Side-chain replacements in a minibinder against a bacterial nucleotidyltransferase domain

The target was a bacterial polymerase beta nucleotidyltransferase domain-containing protein, with the sequence: MMTIDTASANDRFGLKPHTISAIQKVFARHPEIRQAVLYGSRAKGTYRPGSDIDLTLFGDALTYTRLDRIETEIDDLLLPYTVDLSLHAQIDNTDLLDHIQRVGQVFYQRDEFEAT

The starting design was an 83-residue minibinder: SPEEEDAREELMVKLVKLELKSGAKNHLIMEEIAKNATEELYEKLANLYKDMKEQARVIFKDAGIDDEELFEKTYNYILGRIQ

The predicted pose of the binder on its target:
């Protein structure tokens, strides 16, 4: 039985915890992802219920081939959202970079042993 | 105004996201061509850019911009600045 998934006002980014966790679990299967940063309307708090989930991925080992695979795994979750993924290293538009820097919020962080 | 600034930022984010997604697809198609070039792959690449432009046109229309000359100028500016 399918239930209507309604986020409360206290949910992060206007998303239910299980939605966030499902996406994070996909990212955790790809160690090339060091960090995922959420931007756009959900980061600004101006989102609507159907707004995109805009994520940019950090990681020196990420490739377009890996991104395509990650996108397929996200699509297989059958979430009622459009999840838009990009490689941060491939963004050269300064307006978008400034936006991400101003409003971006960490969505996922790989567990790392801190170097000294 | 703050509302106008938010609307411009939303339009910019949508257009740049579209360009980034199209660039990722272009890269994957070019990798396939490097392995074994086929007529089908070149058609796929041509259709990618046609599809990108038509999606950009929808984004402009949804933002209230229905002037074809302004669309073409803005679209070509964004494409030229990114390339």
């Amino acid at each position: 039985m399918m239930t209507i998934d309604t986020a409360s006002a206290n949910d992060r980014f206007g998303l239910k915890p299980h939605t966030i966790s499902a996406i994070q679990k996909v990212f955790a299967r790809h160690p090339e992802i060091r960090q995922a940063v959420l931007y756009g309307s959900r980061a600004k708090g101006t989102y609507r219920p159907g707004s995109d989930i805009d994520l940019t991925l950090f990681g020196d080992a990420l490739t377009y081939t890996r991104l395509d695979r990650i996108e397929t795994e996200i699509d297989d979750l059958l979430l009622p959202y459009t999840v838009d993924l990009s490689l941060h290293a491939q963004i050269d538009n300064t307006d978008l970079l400034d936006h991400i820097q101003r409003v971006g919020q960490v969505f996922y962080q790989r567990d790392e042993f801190e170097a000294t | 105004s703050p509302e106008e600034e938010d609307a411009r930022e939303e339009l910019m984010v949508k257009l740049v996201k579209l360009e980034l997604k199209s660039g990722a697809k272009n890269h994957l198609i070019m990798e396939e061509i490097a392995k074994n070039a086929t007529e089908e792959l070149y058609e796929k690449l041509a259709n990618l850019y046609k599809d990108m432009k038509e999606q950009a046109r929808v984004i402009f229309k949804d933002a209230g911009i229905d002037d074809e000359e302004l669309f073409e100028k803005t679209y070509n500016y964004i494409l030229g600045r990114i390339q």

The site comprised a basic patch on the target (K44, R102), an acidic cluster (D52, D54, D84), a partly nonpolar stretch from I91 to H99, and a helical surface running from Y64 to E71. The binder lay across these with its first helix. All structures and changes in binding were computed, not measured. Each candidate was built on and compared with the incumbent, the best design up to that point.

The first candidate, A24->P, replaced an alanine that rested against target Y64. The change was predicted to be strongly unfavorable for binding. No reliable pose emerged, probably because proline lacks a backbone amide hydrogen and disrupts the helix carrying the interface.

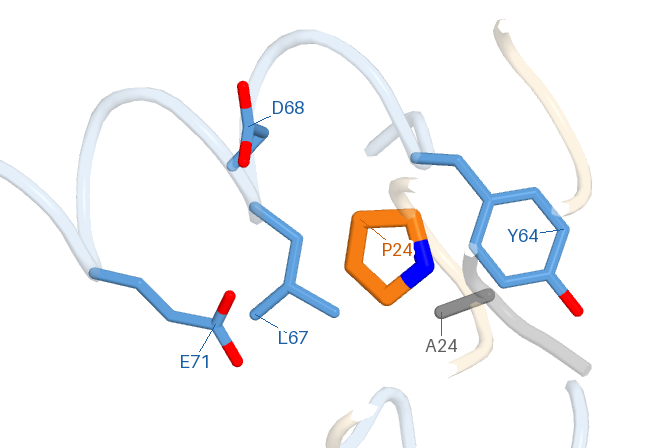
A24->P laid onto the earlier pose near target Y64, L67, D68 and E71, with the old side chain gray, the new one orange and target residues blue. Only one of the repeated predictions is pictured each time, with dashes for its possible hydrogen bonds; the text follows the consensus of the predictions, so the two can differ.

M12->T/V16->L altered a methionine touching target D95 and L96 and a valine touching target N93 and L96. The pair likely made a much looser binder than the incumbent, and its placement was uncertain. Threonine may have covered too little of L96, or leucine may have crowded it.

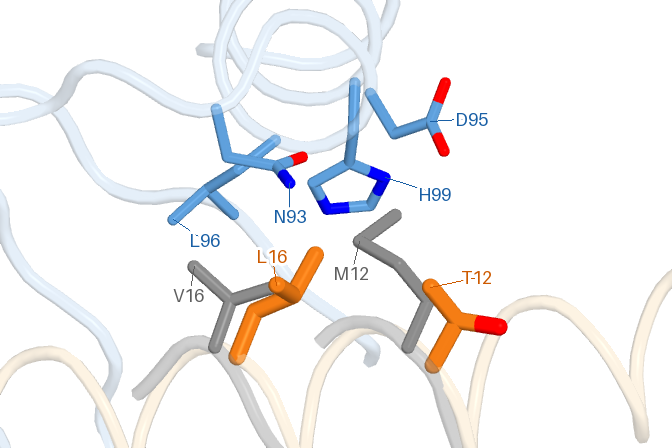
M12->T/V16->L beside target N93, D95, L96 and H99.

L28->I changed a leucine lying against target Y64, T65 and D68. In the prediction, the variant looked neither better nor worse than the incumbent, which was retained. Isoleucine kept only the Y64 contact, while binder R81 gained a salt bridge to target D95. Covering the aromatic ring may have been this position's main contribution.

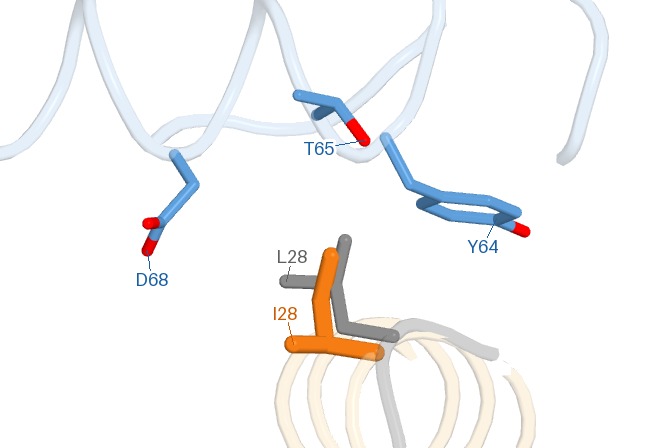
L28->I beside target Y64, T65 and D68.

L28->Q/E31->M replaced the same leucine and a glutamate that only grazed target T65. The computed effect on binding was highly unfavorable, and the complex had no dependable structure. Polar glutamine plausibly made a poor partner for Y64, although the methionine could also have contributed.

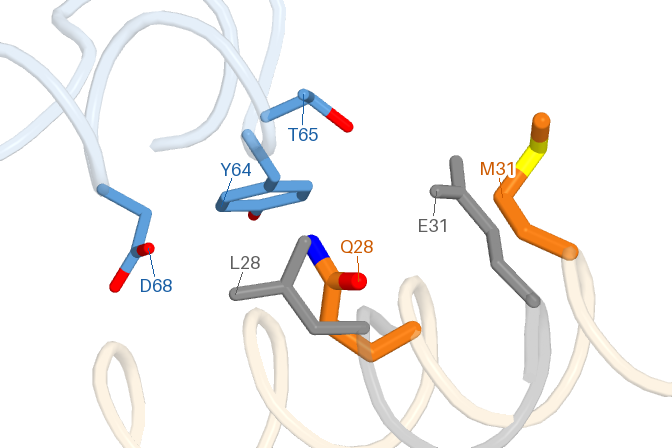
L28->Q/E31->M near target Y64, T65 and D68.

E9->P removed a glutamate that formed salt bridges with target K44 and R102 and both packed against and hydrogen-bonded to target H99. It was expected to loosen binding greatly, and the binder could not be placed with confidence. Lost charge pairing and a distorted helix were both plausible causes.

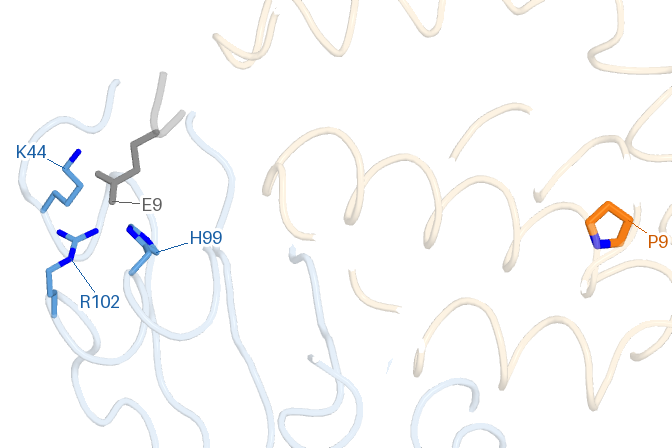
E9->P laid onto the earlier pose near target K44, H99 and R102.

K17->A/A24->V changed the alanine beside target Y64 and a lysine that paired with target D52 and D54 while lying against Y39 and D84. As modelled, this looked like a far worse binder, with no settled pose. Alanine could not have balanced the acidic cluster, and β-branched valine generally suits helices poorly.

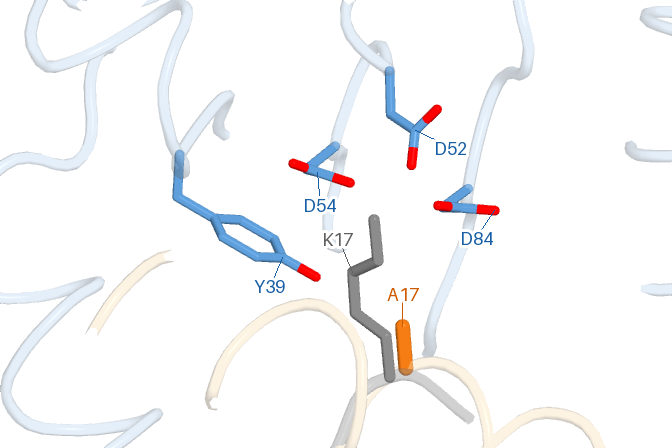
K17->A beside target Y39, D52, D54 and D84.

L20->F/L28->F put aromatic rings in place of the leucine touching target I91 and the leucine touching target Y64, T65 and D68. The prediction was strongly unfavorable and gave no trustworthy arrangement of the complex. Either rigid ring may have been too bulky for the space.

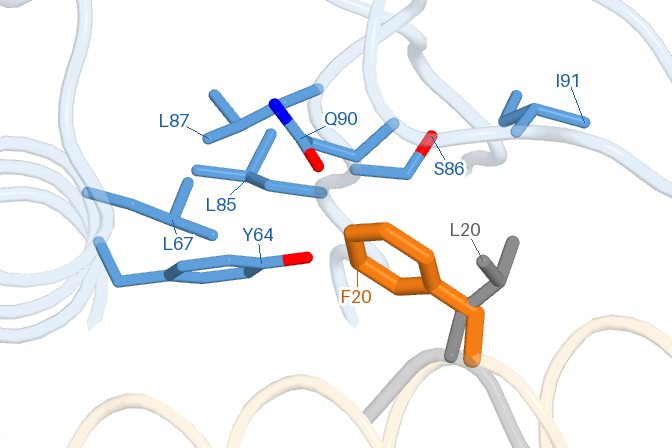
L20->F among target Y64, L67, L85, S86, L87, Q90 and I91.

A24->V/E31->Q changed the residues next to target Y64 and at the fringe of target T65. It likely made a much weaker binder, again without a reliable pose. Valine at 24 had now appeared in two poor candidates, which cast suspicion on branching near the backbone, but it was never tested alone.

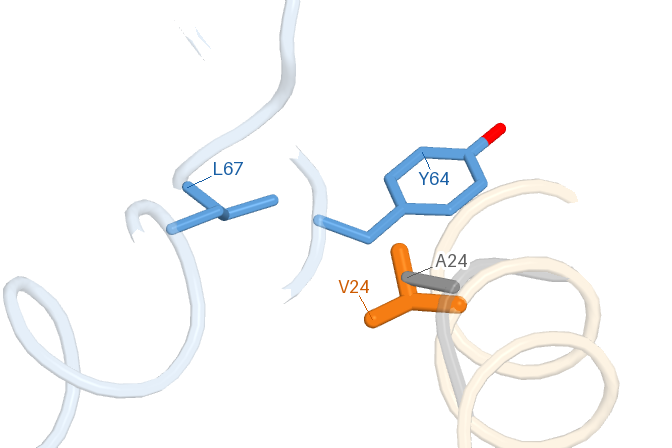
A24->V beside target Y64 and L67.

K17->R/L20->I exchanged the lysine at the target's acidic cluster and the leucine on target I91 for close relatives. The variant looked far worse than the incumbent in the prediction, and its position was unresolved. Since charge and hydrophobicity were preserved, shape probably mattered at one or both positions.

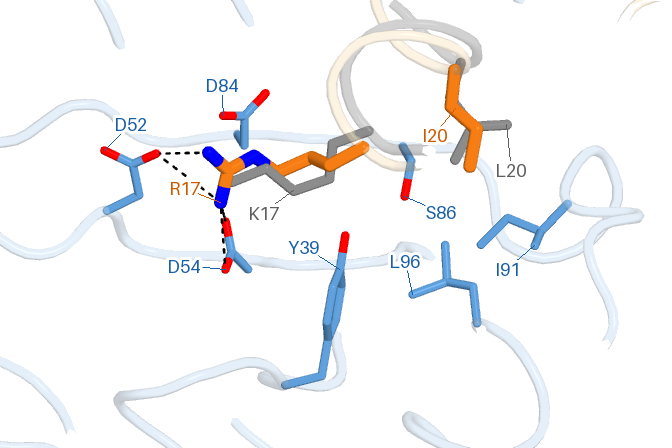
K17->R/L20->I near target Y39, D52, D54, D84, S86, I91 and L96.

D6->N/K17->A neutralized an aspartate paired with target K44 and the lysine paired with target D52 and D54. For binding, this was computed to be very unfavorable. No convincing pose remained, consistent with a need for complementary charge, though the two losses could not be separated.

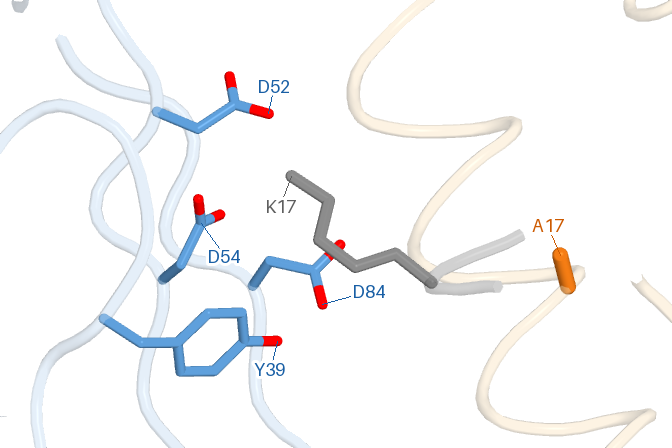
K17->A laid onto the earlier pose near target Y39, D52, D54 and D84.

E9->Q replaced the glutamate engaging target K44, H99 and R102 with its amide. It was predicted to make a much looser binder, and left the placement in doubt. Glutamine has nearly the same size and tolerates helices well, so this single replacement pointed to the negative charge itself.

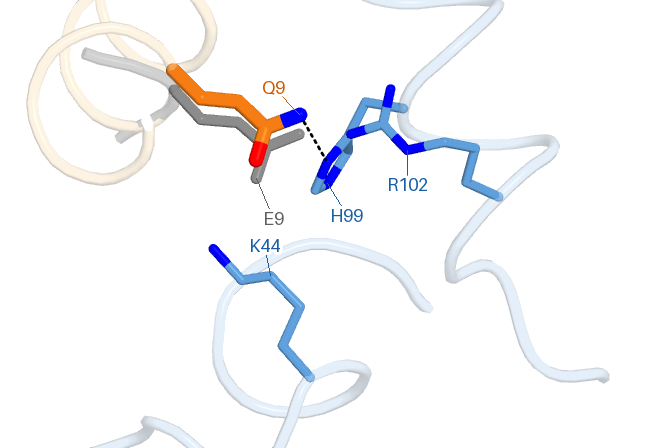
E9->Q beside target K44, H99 and R102.

E9->D/K17->R altered the residues facing the target's basic patch and acidic cluster while keeping both charges. The modelled variant looked like a far poorer binder and had no well-defined pose. Aspartate may have fallen short of its partners, or arginine's broad tip may have fitted badly.

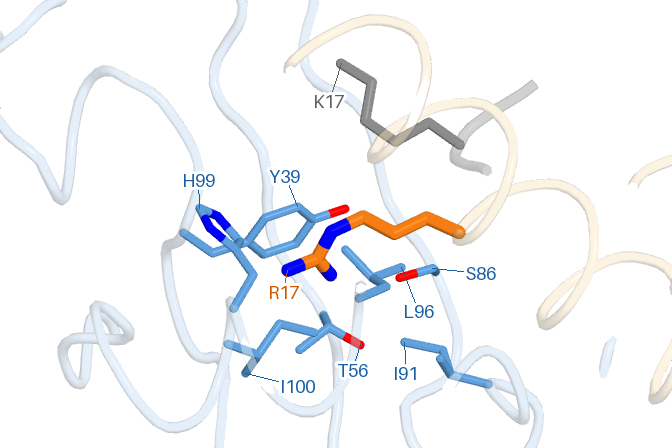
K17->R laid onto the earlier pose near target Y39, T56, S86, I91, L96, H99 and I100.

A24->M/A37->P changed the alanine on target Y64 and a loop alanine with no persistent target contact. The pair was predicted to be strongly favorable, and it became the incumbent. M24 reached target L67 as well as Y64, and binder K21 gained a hydrogen bond to the backbone of target L85. Flexible, unbranched methionine plausibly filled nonpolar space that alanine had left empty. P37 stayed clear of the target but may have stiffened its loop, so the credit could not be assigned to either alone.

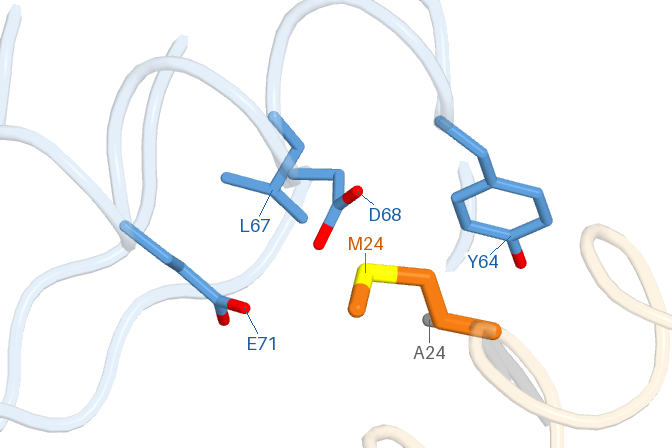
A24->M beside target Y64, L67, D68 and E71.

D6->P removed the aspartate paired with target K44. Binding was expected to be neither tighter nor looser, and the incumbent stood. P6 made no lasting contact, and binder E9 no longer packed against K44. The salt bridge from D6 thus seemed dispensable, and proline was probably tolerated because it lay near the start of the helix.

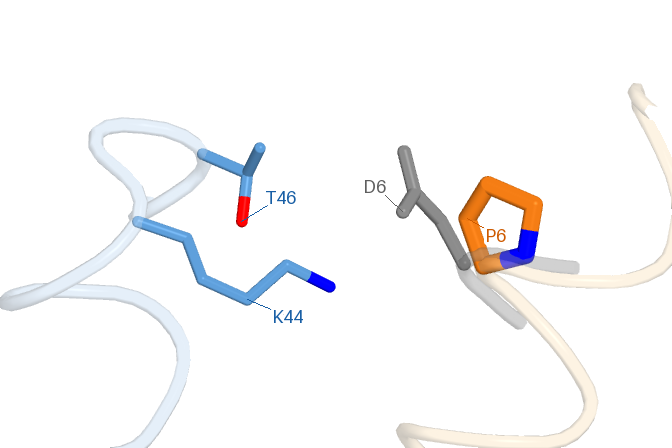
D6->P near target K44 and T46.

L28->A shortened a leucine that, in the incumbent, touched target Y64 and D68. By prediction, the variant looked like a worse binder. Alanine lost both contacts, and binder M12 lost its packing on target L96. Taken with the earlier isoleucine result, this suggested that position 28 needed enough nonpolar bulk to reach Y64.

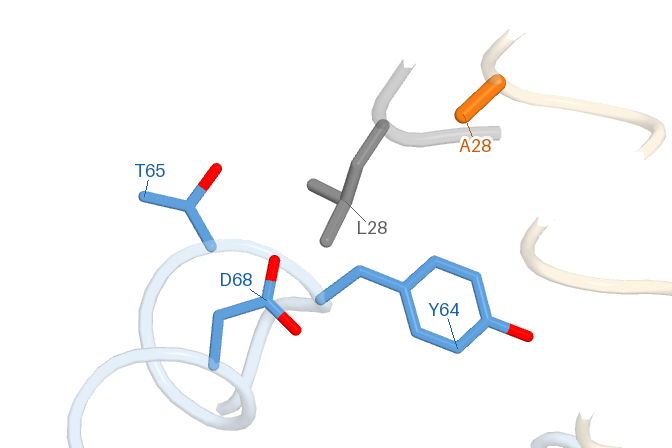
L28->A near target Y64, T65 and D68.

L20->F/K21->H replaced the leucine on target I91 and a lysine that paired with target E71 and hydrogen-bonded to the backbone of target L85. The predicted effect was strongly unfavorable. F20 left I91 for target Y64, L67, S86 and L87. H21 kept the backbone bond and engaged target D84, but lost E71. The new contacts apparently did not compensate for those given up.

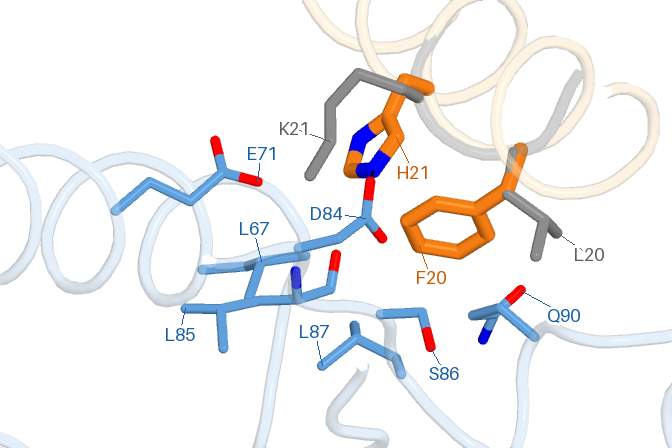
L20->F/K21->H among target L67, E71, D84, L85, S86, L87 and Q90.

E9->L/K17->M substituted nonpolar residues for the glutamate paired with target K44 and R102 and the lysine paired with target D52 and D54. It likely loosened binding greatly relative to the incumbent. L9 touched only target H99 and M17 only target S86, while binder V13 and L20 lost their contacts with target H99 and I91. Nonpolar packing seemed unable to stand in for the salt bridges.

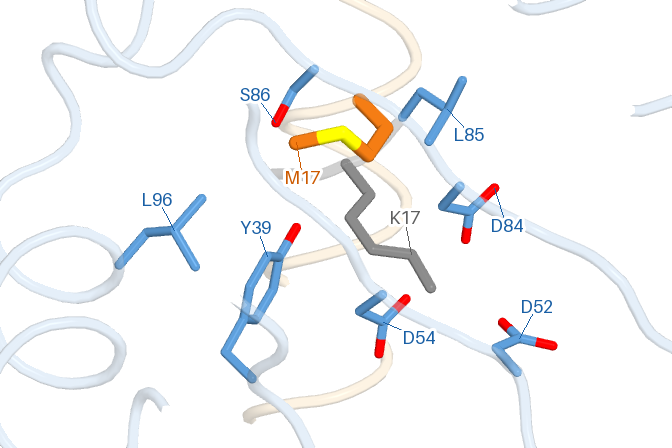
K17->M near target Y39, D52, D54, D84, L85, S86 and L96.

A56->L enlarged a residue in the binder's second helix that had no regular contact with the target. In the prediction, this variant looked like a better binder, and it became the incumbent. L56 also stayed off the target, so the contacts did not explain the gain. Better packing within the binder was one possibility.

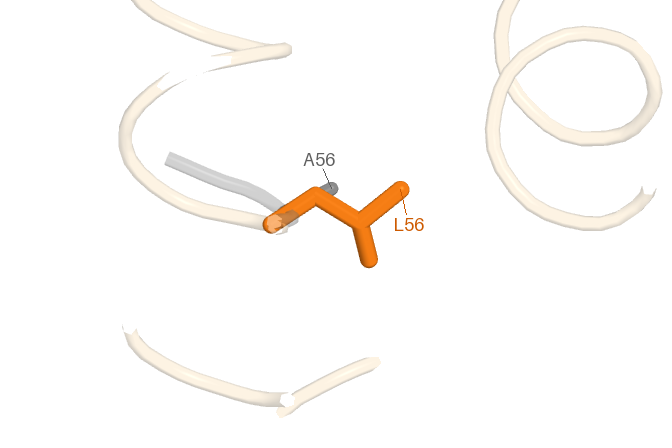
A56->L, with no target residue close enough to be drawn.

The best design overall carried A24->M/A37->P/A56->L and was predicted to bind far better than the starting design. Its sequence was: SPEEEDAREELMVKLVKLELKSGMKNHLIMEEIAKNPTEELYEKLANLYKDMKEQLRVIFKDAGIDDEELFEKTYNYILGRIQ

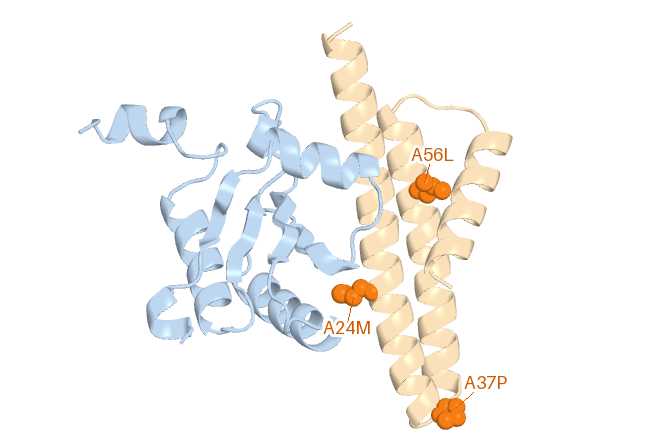
The final complex, with the target pale blue, the binder pale orange and the side chains that differ from the start as orange spheres.

Its confidently modelled interface also included salt bridges from binder E10 to target R48 and from binder R81 to target D92. Binder E19 lay close to D92, a like-charge pairing that was never tested.

Overall, the predictions favored a helix with charges matched to the target. The clearest requirement was glutamate at 9, facing target K44, H99 and R102. Lysine at 17 for target D52 and D54, and at 21 for target E71, also appeared worth keeping, although both were only changed alongside other residues. The charge at 6 was expendable.

The favored nonpolar face placed M12 and V16 on target L96, L20 on target I91, M24 on target Y64 and L67, and leucine or isoleucine at 28 on Y64. Away from the interface, it was supported by leucine at 56 and possibly by proline at 37. The predictions argued against proline at 9 or 24, neutralizing E9 and shortening L28 to alanine. On the weaker evidence of paired replacements, they also argued against valine at 24, phenylalanine at 20 or 28, and even conservative exchanges at 17.